Q: The target is a phosphopantetheine-binding protein from Actinomycetes: MNAPPSTSEDRQLTVDALRRAVPGLVPEDLDDLADADPLRERLELDSLDFLAFAETLAATARVRIDETDYPDLATLGSCVAFLHRRRASTP

The starting nanobody, numbered sequentially along its chain, is: QVQLQESGGGLVQAGGSLRLSCAASGTIFSNNDMGWYRQAPGKEREFVAAISKDPRLRYADSVKGRFTISRDNAKNTVYLQMNSLKPEDTAVYYCAVFGEDDQDRFMYFYWGQGTQVTVSS

This is the structural model for those sequences.
């Protein structure tokens, strides 16, 4: 089955990276996350948690992420859009 | 605009110590977070240590117990005390400053120019 990347897939990759990088998160915190919710405020991430999240997302989604990309990773919706752009062009 | 100036790098024998400093200047710096990264030749830049505004400390596993990060908020300066240095610690060390705007988002991330640390066996 060779479907194009979807927002559901990109959403799951983002949620999985949060769970892996920030071990204190419980599934209920992630299940209630709306696309417009600011990740840092909603999940109480400090800057160190965010850096761990970005590194984990890059590894699991197999995309490059550097510091110029960080503004695009502020919400779940923006993460999904970012992954859609980067994964759609990745072999 | 933010300027970061690292100092304290150099050549040291294995087992030795160095202390890096990074002074920040420019248009920022209530509630900033600060950190150190390093890049060895032919490798990607990697995280070393960070200190948040709260403060919370984080270290890479490879440096835990040997390196200590600290900050002097009055001087806008972050320090990295590096003890028990190994040849594997040889790299250019970069200071980083990052923080949030009033809207509680990552708005900025700034790098220094780097300082060379060389650990001879």
């Amino acid at each position: 089955m060779n479907a194009p990347p979807s927002t559901s897939e990109d959403r799951q990759l983002t949620v999985d990276a949060l769970r892996r990088a920030v071990p204190g998160l419980v599934p209920e915190d992630l299940d209630d996350l709306a696309d417009a919710d600011p990740l840092r405020e909603r999940l109480e991430l400090d800057s160190l948690d965010f850096l761990a999240f970005a590194e984990t997302l890059a590894a699991t989604a197999r995309v490059r992420i550097d510091e110029t990309d960080y503004p695009d990773l502020a919400t779940l919706g923006s993460c999904v859009a970012f992954l859609h752009r980067r994964r759609a062009s990745t072999p | 605009q933010v300027q970061l100036q690292e100092s304290g790098g150099g050549l040291v024998q294995a087992g030795g110590s160095l202390r890096l400093s990074c002074a920040a200047s420019g248009t920022i710096f209530s509630n900033n977070d600060m950190g150190w990264y390093r890049q060895a030749p032919g490798k990607e830049r990697e995280f070393v240590a960070a200190i948040s505004k709260d403060p919370r400390l984080r270290y890479a596993d490879s440096v835990k117990g040997r390196f200590t990060i600290s900050r002097d908020n009055a001087k806008n300066t972050v320090y990295l005390q590096m003890n028990s240095l190994k040849p594997e610690d040889t790299a250019v060390y970069y200071c980083a400053v990052f923080g949030e705007d009033d809207q509680d988002r990552f708005m900025y991330f700034y790098w220094g120019q780097g300082t060379q640390v060389t650990v001879s066996s």

A: None of these binders has been made or tested, so every structure and binding effect is a prediction.

Q: In the binder's CDR3, Phe106 grazes target Pro71. Does Phe106Tyr give better predicted affinity than the starting design has?

A: No, about equal. Tyrosine rests more fully against Pro71, but that brings no evident benefit. The starting design remains the incumbent.

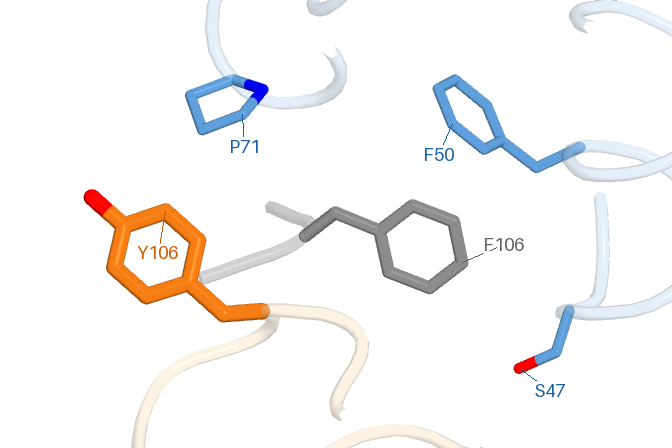
Phe106Tyr near target Ser47, Phe50 and Pro71, with the old side chain gray, the new one orange and target residues blue. Each close-up shows one of several predicted models, with close polar atoms joined by dashes; the text follows the consensus of the predictions, so the two can differ.

Q: Ser52 in CDR2 lies against target Leu48. Would Ser52Asp, with Phe106Leu beside target Pro71, be expected to outcompete the incumbent?

A: No, it would plausibly lose, and no reliable pose emerges. Aspartate may be repelled by nearby target Asp46, though the leucine could also contribute.

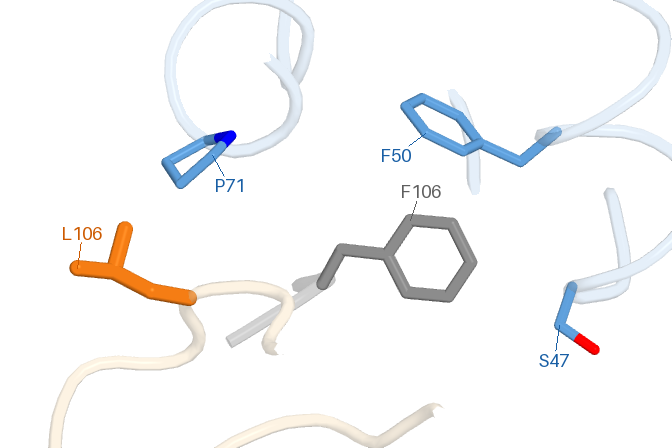
Phe106Leu with target Ser47, Phe50 and Pro71.

Q: Ala50 in CDR2 also leans on target Leu48. Should I prioritize Ala50Gly?

A: There is no particular reason to; predicted binding is about unchanged. Glycine hardly reaches Leu48, while binder Phe47 gains contact with target Leu51, and binder Arg105 with target Pro38 and Glu41. These shifts may offset the lost methyl group.

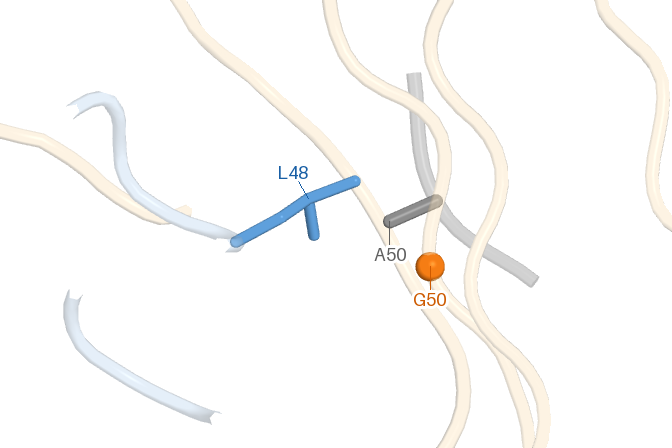
Ala50Gly beside target Leu48.

Q: Asp33 in CDR1 hydrogen-bonds to target Ser47, and Ser52 meets target Leu48. Do Asp33Ser and Ser52Asn together leave binding intact?

A: Yes, and they are predicted to improve it, making this design the incumbent. Ser33 keeps the Ser47 bond, while Asn52 holds Leu48 and adds a hydrogen bond to target Asp46. Binder Ala50 slips back from Leu48, binder Phe47 meets target Leu51, and binder Arg105 makes a backbone hydrogen bond with target Arg40 and a salt bridge with Glu41. Neutral polar groups probably suit this acidic neighborhood, although neither mutation can take sole credit.

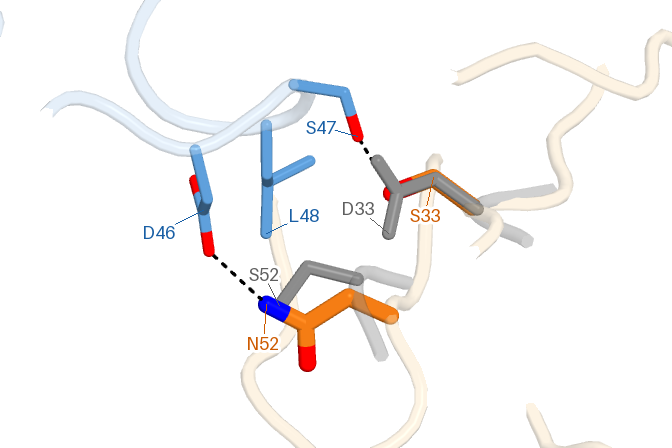
Asp33Ser and Ser52Asn with target Asp46, Ser47 and Leu48.

Q: In CDR3, Phe98 covers target Ser47 and Leu51, and Glu100 forms a salt bridge with target Arg40 while sitting near the like-charged Glu41. Are Phe98Asn and Glu100Pro bad news for binding?

A: Yes, predicted binding suffers badly, with no dependable pose. Losing the aromatic cover, losing the charge pair or stiffening the loop with proline could each be responsible.

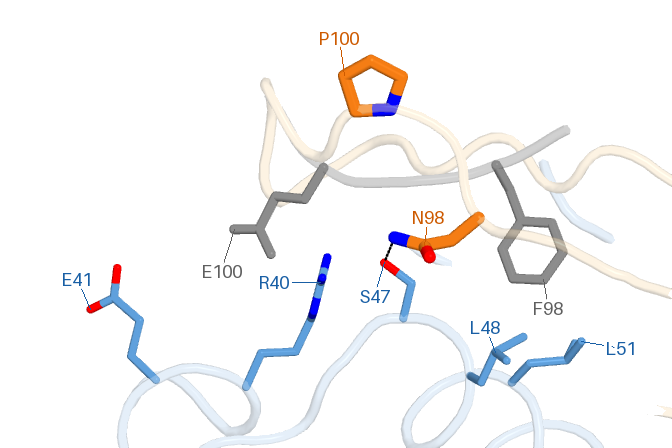
Phe98Asn and Glu100Pro with target Arg40, Glu41, Ser47, Leu48 and Leu51.

Q: Leu57 in CDR2 only brushes target Leu48. Does Leu57Arg give better predicted affinity than the incumbent has?

A: No, about the same, so the incumbent stays. Arginine is just as distant from Leu48, suggesting that this side chain lies mostly outside the interface.

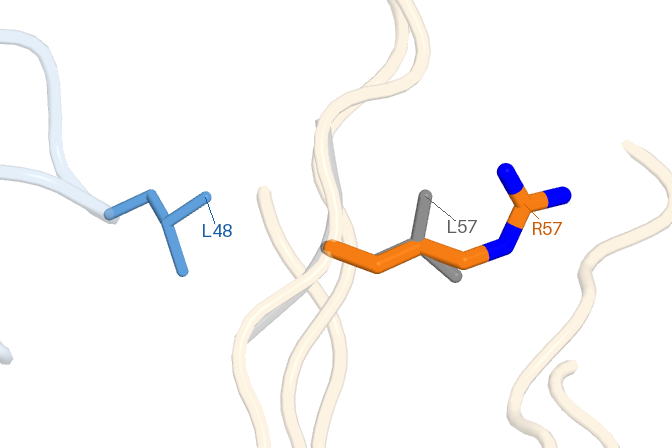
Leu57Arg near target Leu48.

Q: Binder Asn52 engages target Asp46 and Leu48, while Gly99 in CDR3 skims target Ser47. Would Asn52Tyr with Gly99Leu outcompete the incumbent?

A: No, it is predicted to lose by a wide margin, and its placement is uncertain. Both mutations add bulk near the same short stretch of target, so crowding is plausible. Tyrosine also replaces the amide that bonds to Asp46.

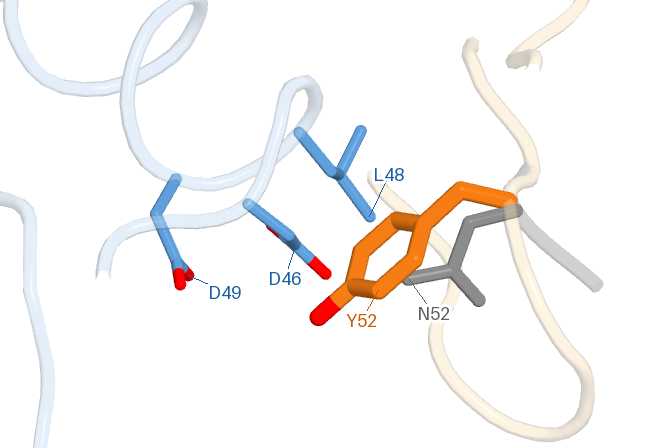
Asn52Tyr with target Asp46, Leu48 and Asp49.

Q: Ala50 now lightly touches target Leu48 and Leu51, and Arg56 in CDR2 forms salt bridges with target Asp46 and Asp49. Should I prioritize Ala50Trp with Arg56Met?

A: No, predicted binding falls. The nanobody adopts a different pose, with Trp50 against target Glu67 and Thr68 and Met56 lacking any consistent partner. The large ring, the missing charge or both may dislodge it.

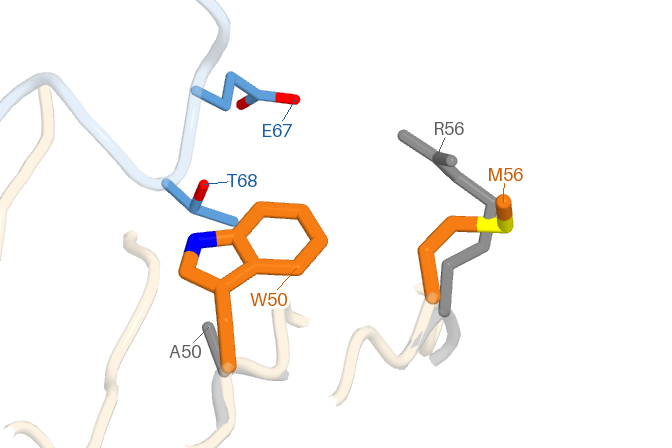
Ala50Trp and Arg56Met with target Glu67 and Thr68.

Q: Binder Ala50 and Leu57 both graze target Leu48. Does Ala50Val with Leu57Phe leave binding intact?

A: No, the pair is predicted to impair it. Val50 sits more snugly against target Leu48 and Leu51, Phe57 stays marginal, and binder Glu100 loses its packing against target Arg40. Filling space in one spot may shift the fit elsewhere.

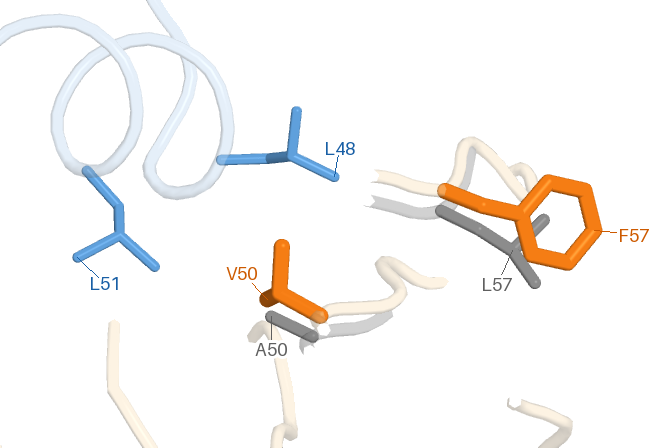
Ala50Val and Leu57Phe with target Leu48 and Leu51.

Q: Binder Glu100 pairs with target Arg40, and Arg105 in CDR3 holds both Arg40 and Glu41. Are Glu100Ile and Arg105Pro bad news for binding?

A: No, the prediction is neutral, and the incumbent stays. Ile100 lies against target Arg40 and Ser47, while Pro105 scarcely reaches Arg40. Both salt bridges disappear, so they seem dispensable, perhaps because new packing and relief from repulsion by Glu41 compensate.

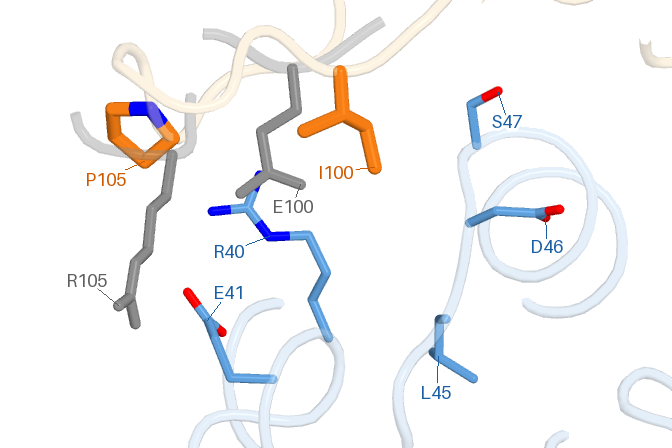
Glu100Ile and Arg105Pro with target Arg40, Glu41, Leu45, Asp46 and Ser47.

Q: Does Leu57Phe alone, at that faint contact with target Leu48, give better predicted affinity?

A: No, about equal, and the contact remains faint. That points to Ala50Val as the likely liability in the earlier pair.

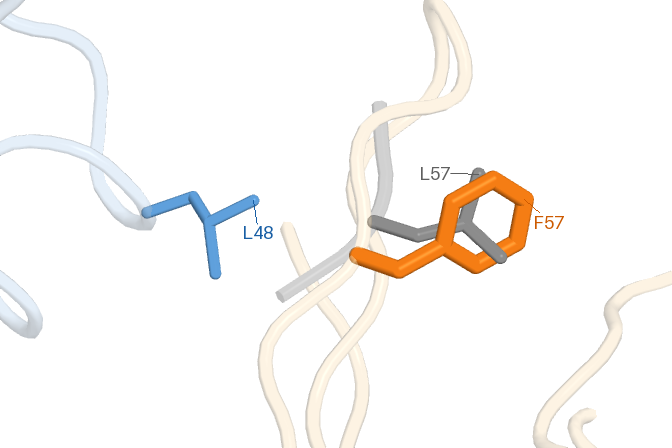
Leu57Phe near target Leu48.

Q: Binder Arg56 bridges target Asp46 and Asp49. Would Arg56Met alone outcompete the incumbent?

A: No, it is expected to lose. Methionine merely brushes target Leu48. It is long and flexible like arginine but uncharged, so the lost salt bridges probably explain the decline.

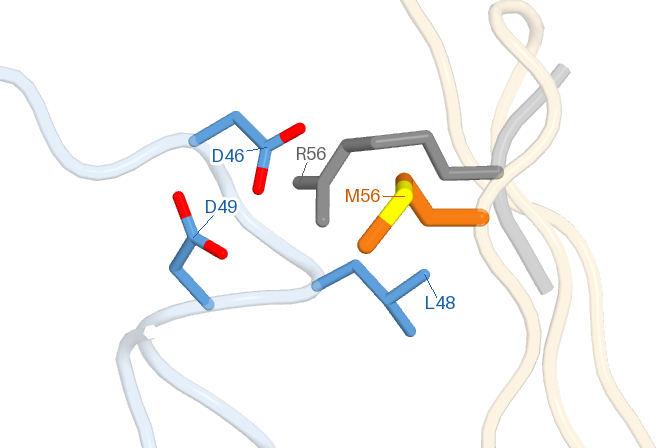
Arg56Met with target Asp46, Leu48 and Asp49.

Q: Should I prioritize Arg56Trp, facing those same two aspartates?

A: No, predicted binding falls, and no convincing pose appears. An aromatic ring seems no better than methionine at replacing a positive charge here.

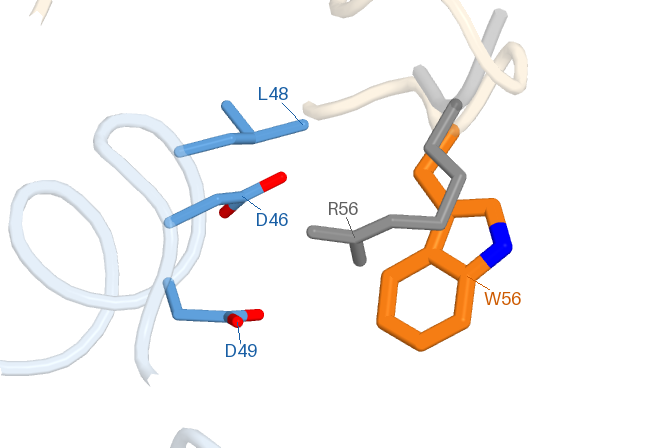
Arg56Trp with target Asp46, Leu48 and Asp49.

Q: Binder Ser33 hydrogen-bonds to target Ser47, and Phe109 in CDR3 rests on target Glu67 and Tyr70. Do Ser33Pro and Phe109Gln leave binding intact?

A: No, they are predicted to impair it severely, leaving the pose unresolved. Proline has no hydroxyl for Ser47, and glutamine lacks a broad ring to set against Tyr70. Either loss could matter.

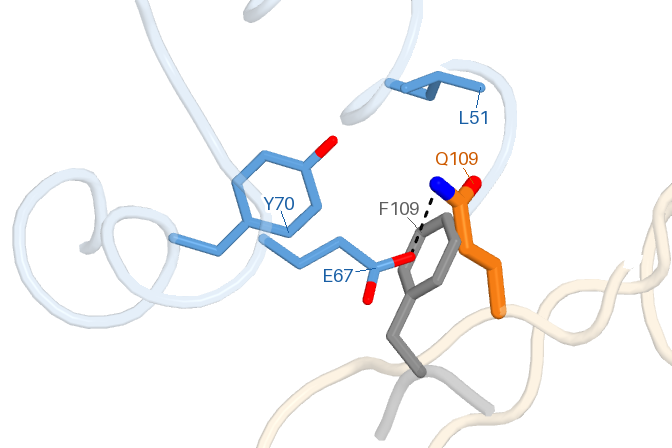
Phe109Gln with target Leu51, Glu67 and Tyr70.

Q: Binder Ala50 sits just off target Leu48 and Leu51, and Phe98 covers target Ser47 and Leu51. Are Ala50Met and Phe98Arg bad news for binding?

A: Yes, predicted binding drops sharply, without a trustworthy pose. Methionine may be too large, and arginine would bring a charge onto a nonpolar patch. Their effects cannot be separated.

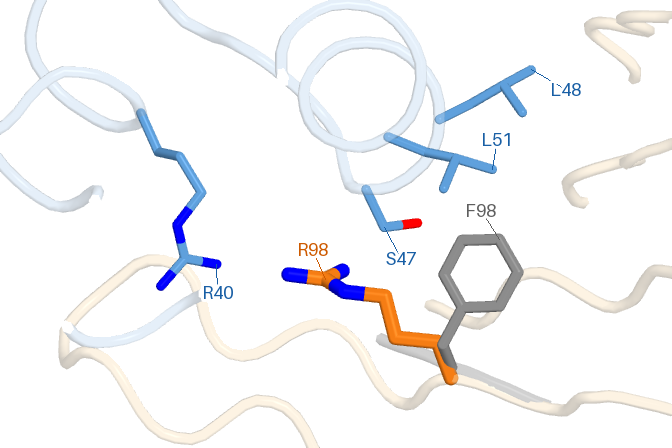
Phe98Arg with target Arg40, Ser47, Leu48 and Leu51.

Q: Ala50 grazes those same leucines, and binder Arg105 engages target Arg40 and Glu41. Does Ala50Val with Arg105Tyr give better predicted affinity?

A: No, poorer. Val50 presses on target Leu48, and Tyr105 hardly touches Arg40. Binder Phe47 loses its packing on target Leu51, as does binder Glu100 on Arg40. Valine is again a suspect, since an earlier design tolerates losing Arg105, but tyrosine may share the blame.

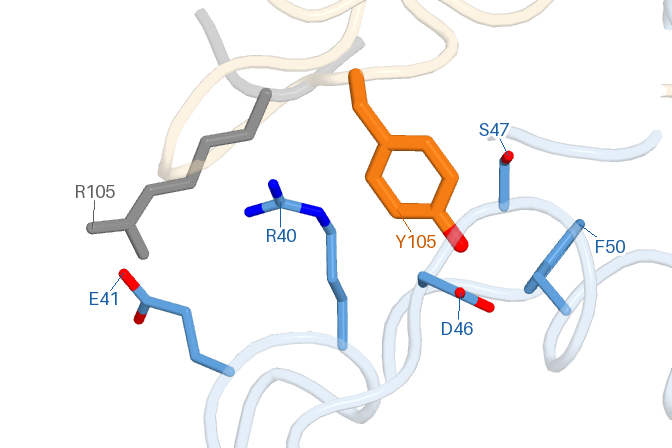
Arg105Tyr with target Arg40, Glu41, Asp46, Ser47 and Phe50.

Q: Binder Asn52 and Arg56 both hold target Asp46, with Arg56 also reaching Asp49. Would Asn52Ala with Arg56Ser outcompete the incumbent?

A: No, it is predicted to fall far behind, with no settled pose. The pair removes a hydrogen bond and the salt bridges together, probably leaving the acidic patch without an anchor.

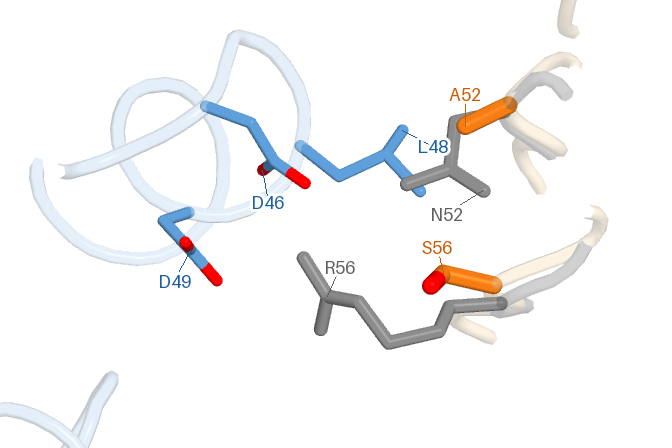
Asn52Ala and Arg56Ser with target Asp46, Leu48 and Asp49.

Q: Binder Leu57 skims target Leu48, while Met107 in CDR3 nestles among target Arg40, Ser47, Phe50 and Tyr70. Should I prioritize Leu57Thr with Met107Leu?

A: Yes, predicted binding rises, and this design becomes the incumbent. Thr57 remains peripheral, and Leu107 keeps Ser47, Phe50 and Tyr70. The contacts do not explain the gain. A less flexible leucine may suit the aromatic pocket, but neither mutation appears alone.

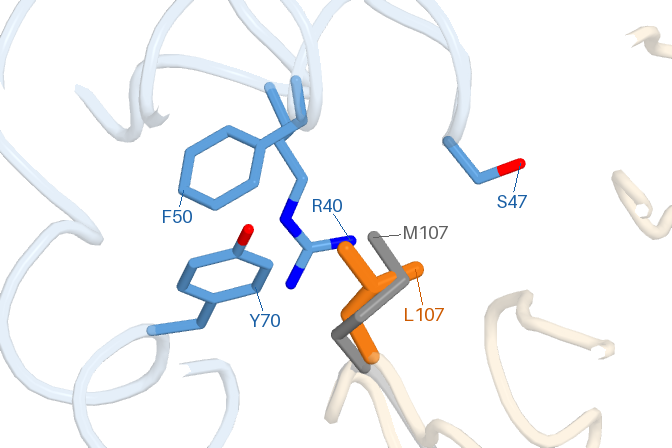
Met107Leu with target Arg40, Ser47, Phe50 and Tyr70.

Q: Arg58 in CDR2 rests against target Ala52. Does Arg58Tyr leave binding intact?

A: Yes, and it is predicted to improve it greatly, giving a new incumbent. Tyrosine spreads across target Leu51, Ala52 and Glu55 and hydrogen-bonds to Thr56. Binder Ser33 also gains a hydrogen bond to the backbone of target Leu48. A flat ring tipped with a hydroxyl probably suits this partly nonpolar helix face better than arginine does.

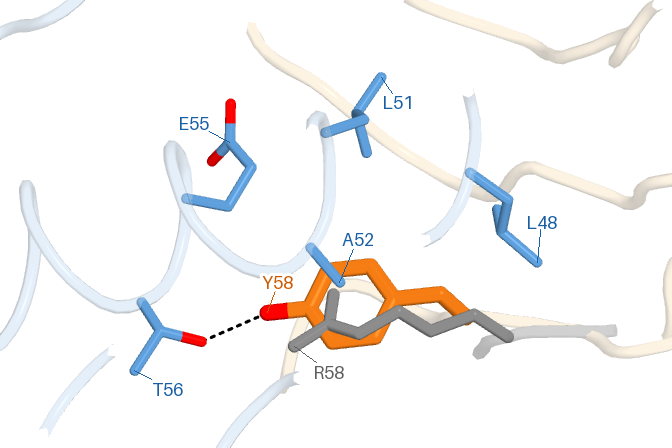
Arg58Tyr with target Leu48, Leu51, Ala52, Glu55 and Thr56.

Q: Which design is best overall?

A: That last one, which carries Asp33Ser, Ser52Asn, Leu57Thr, Arg58Tyr and Met107Leu. It has a confidently modelled interface and is predicted to bind far better than the start.

Its sequence is: QVQLQESGGGLVQAGGSLRLSCAASGTIFSNNSMGWYRQAPGKEREFVAAINKDPRTYYADSVKGRFTISRDNAKNTVYLQMNSLKPEDTAVYYCAVFGEDDQDRFLYFYWGQGTQVTVSS

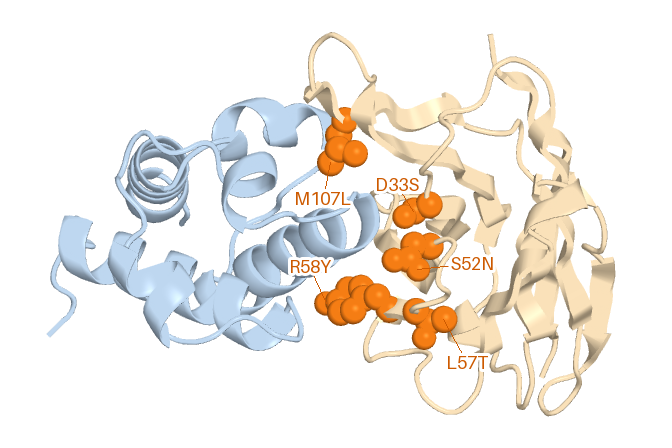
The final complex, with the target pale blue, the binder pale orange and the side chains that differ from the start as orange spheres.

Q: What does this target want from a binder?

A: The predictions favor aromatic and nonpolar cover over target Phe50, Leu51 and Tyr70, supplied by binder Phe47, Phe98, Leu107 and Phe109. Tyr58 extends that cover along the helix and adds a hydrogen bond. At the edge, binder framework residues Glu44 and Arg45 pair with target Arg64 and Glu67, and Trp111 rests on Glu67, though no design probes them.

Around target Asp46 through Asp49, the predictions favor small, neutral hydrogen-bonding side chains at binder positions 33 and 52, and a positive charge at 56. Positions 57 and 106 show some tolerance, and the salt bridges from 100 and 105 appear replaceable.

They argue against removing Arg56 or enlarging position 50 beyond alanine. Designs that put polar residues in place of Phe98 or Phe109, or bulk at 52 and 99, are also predicted to bind much worse, although that evidence comes only from paired mutations.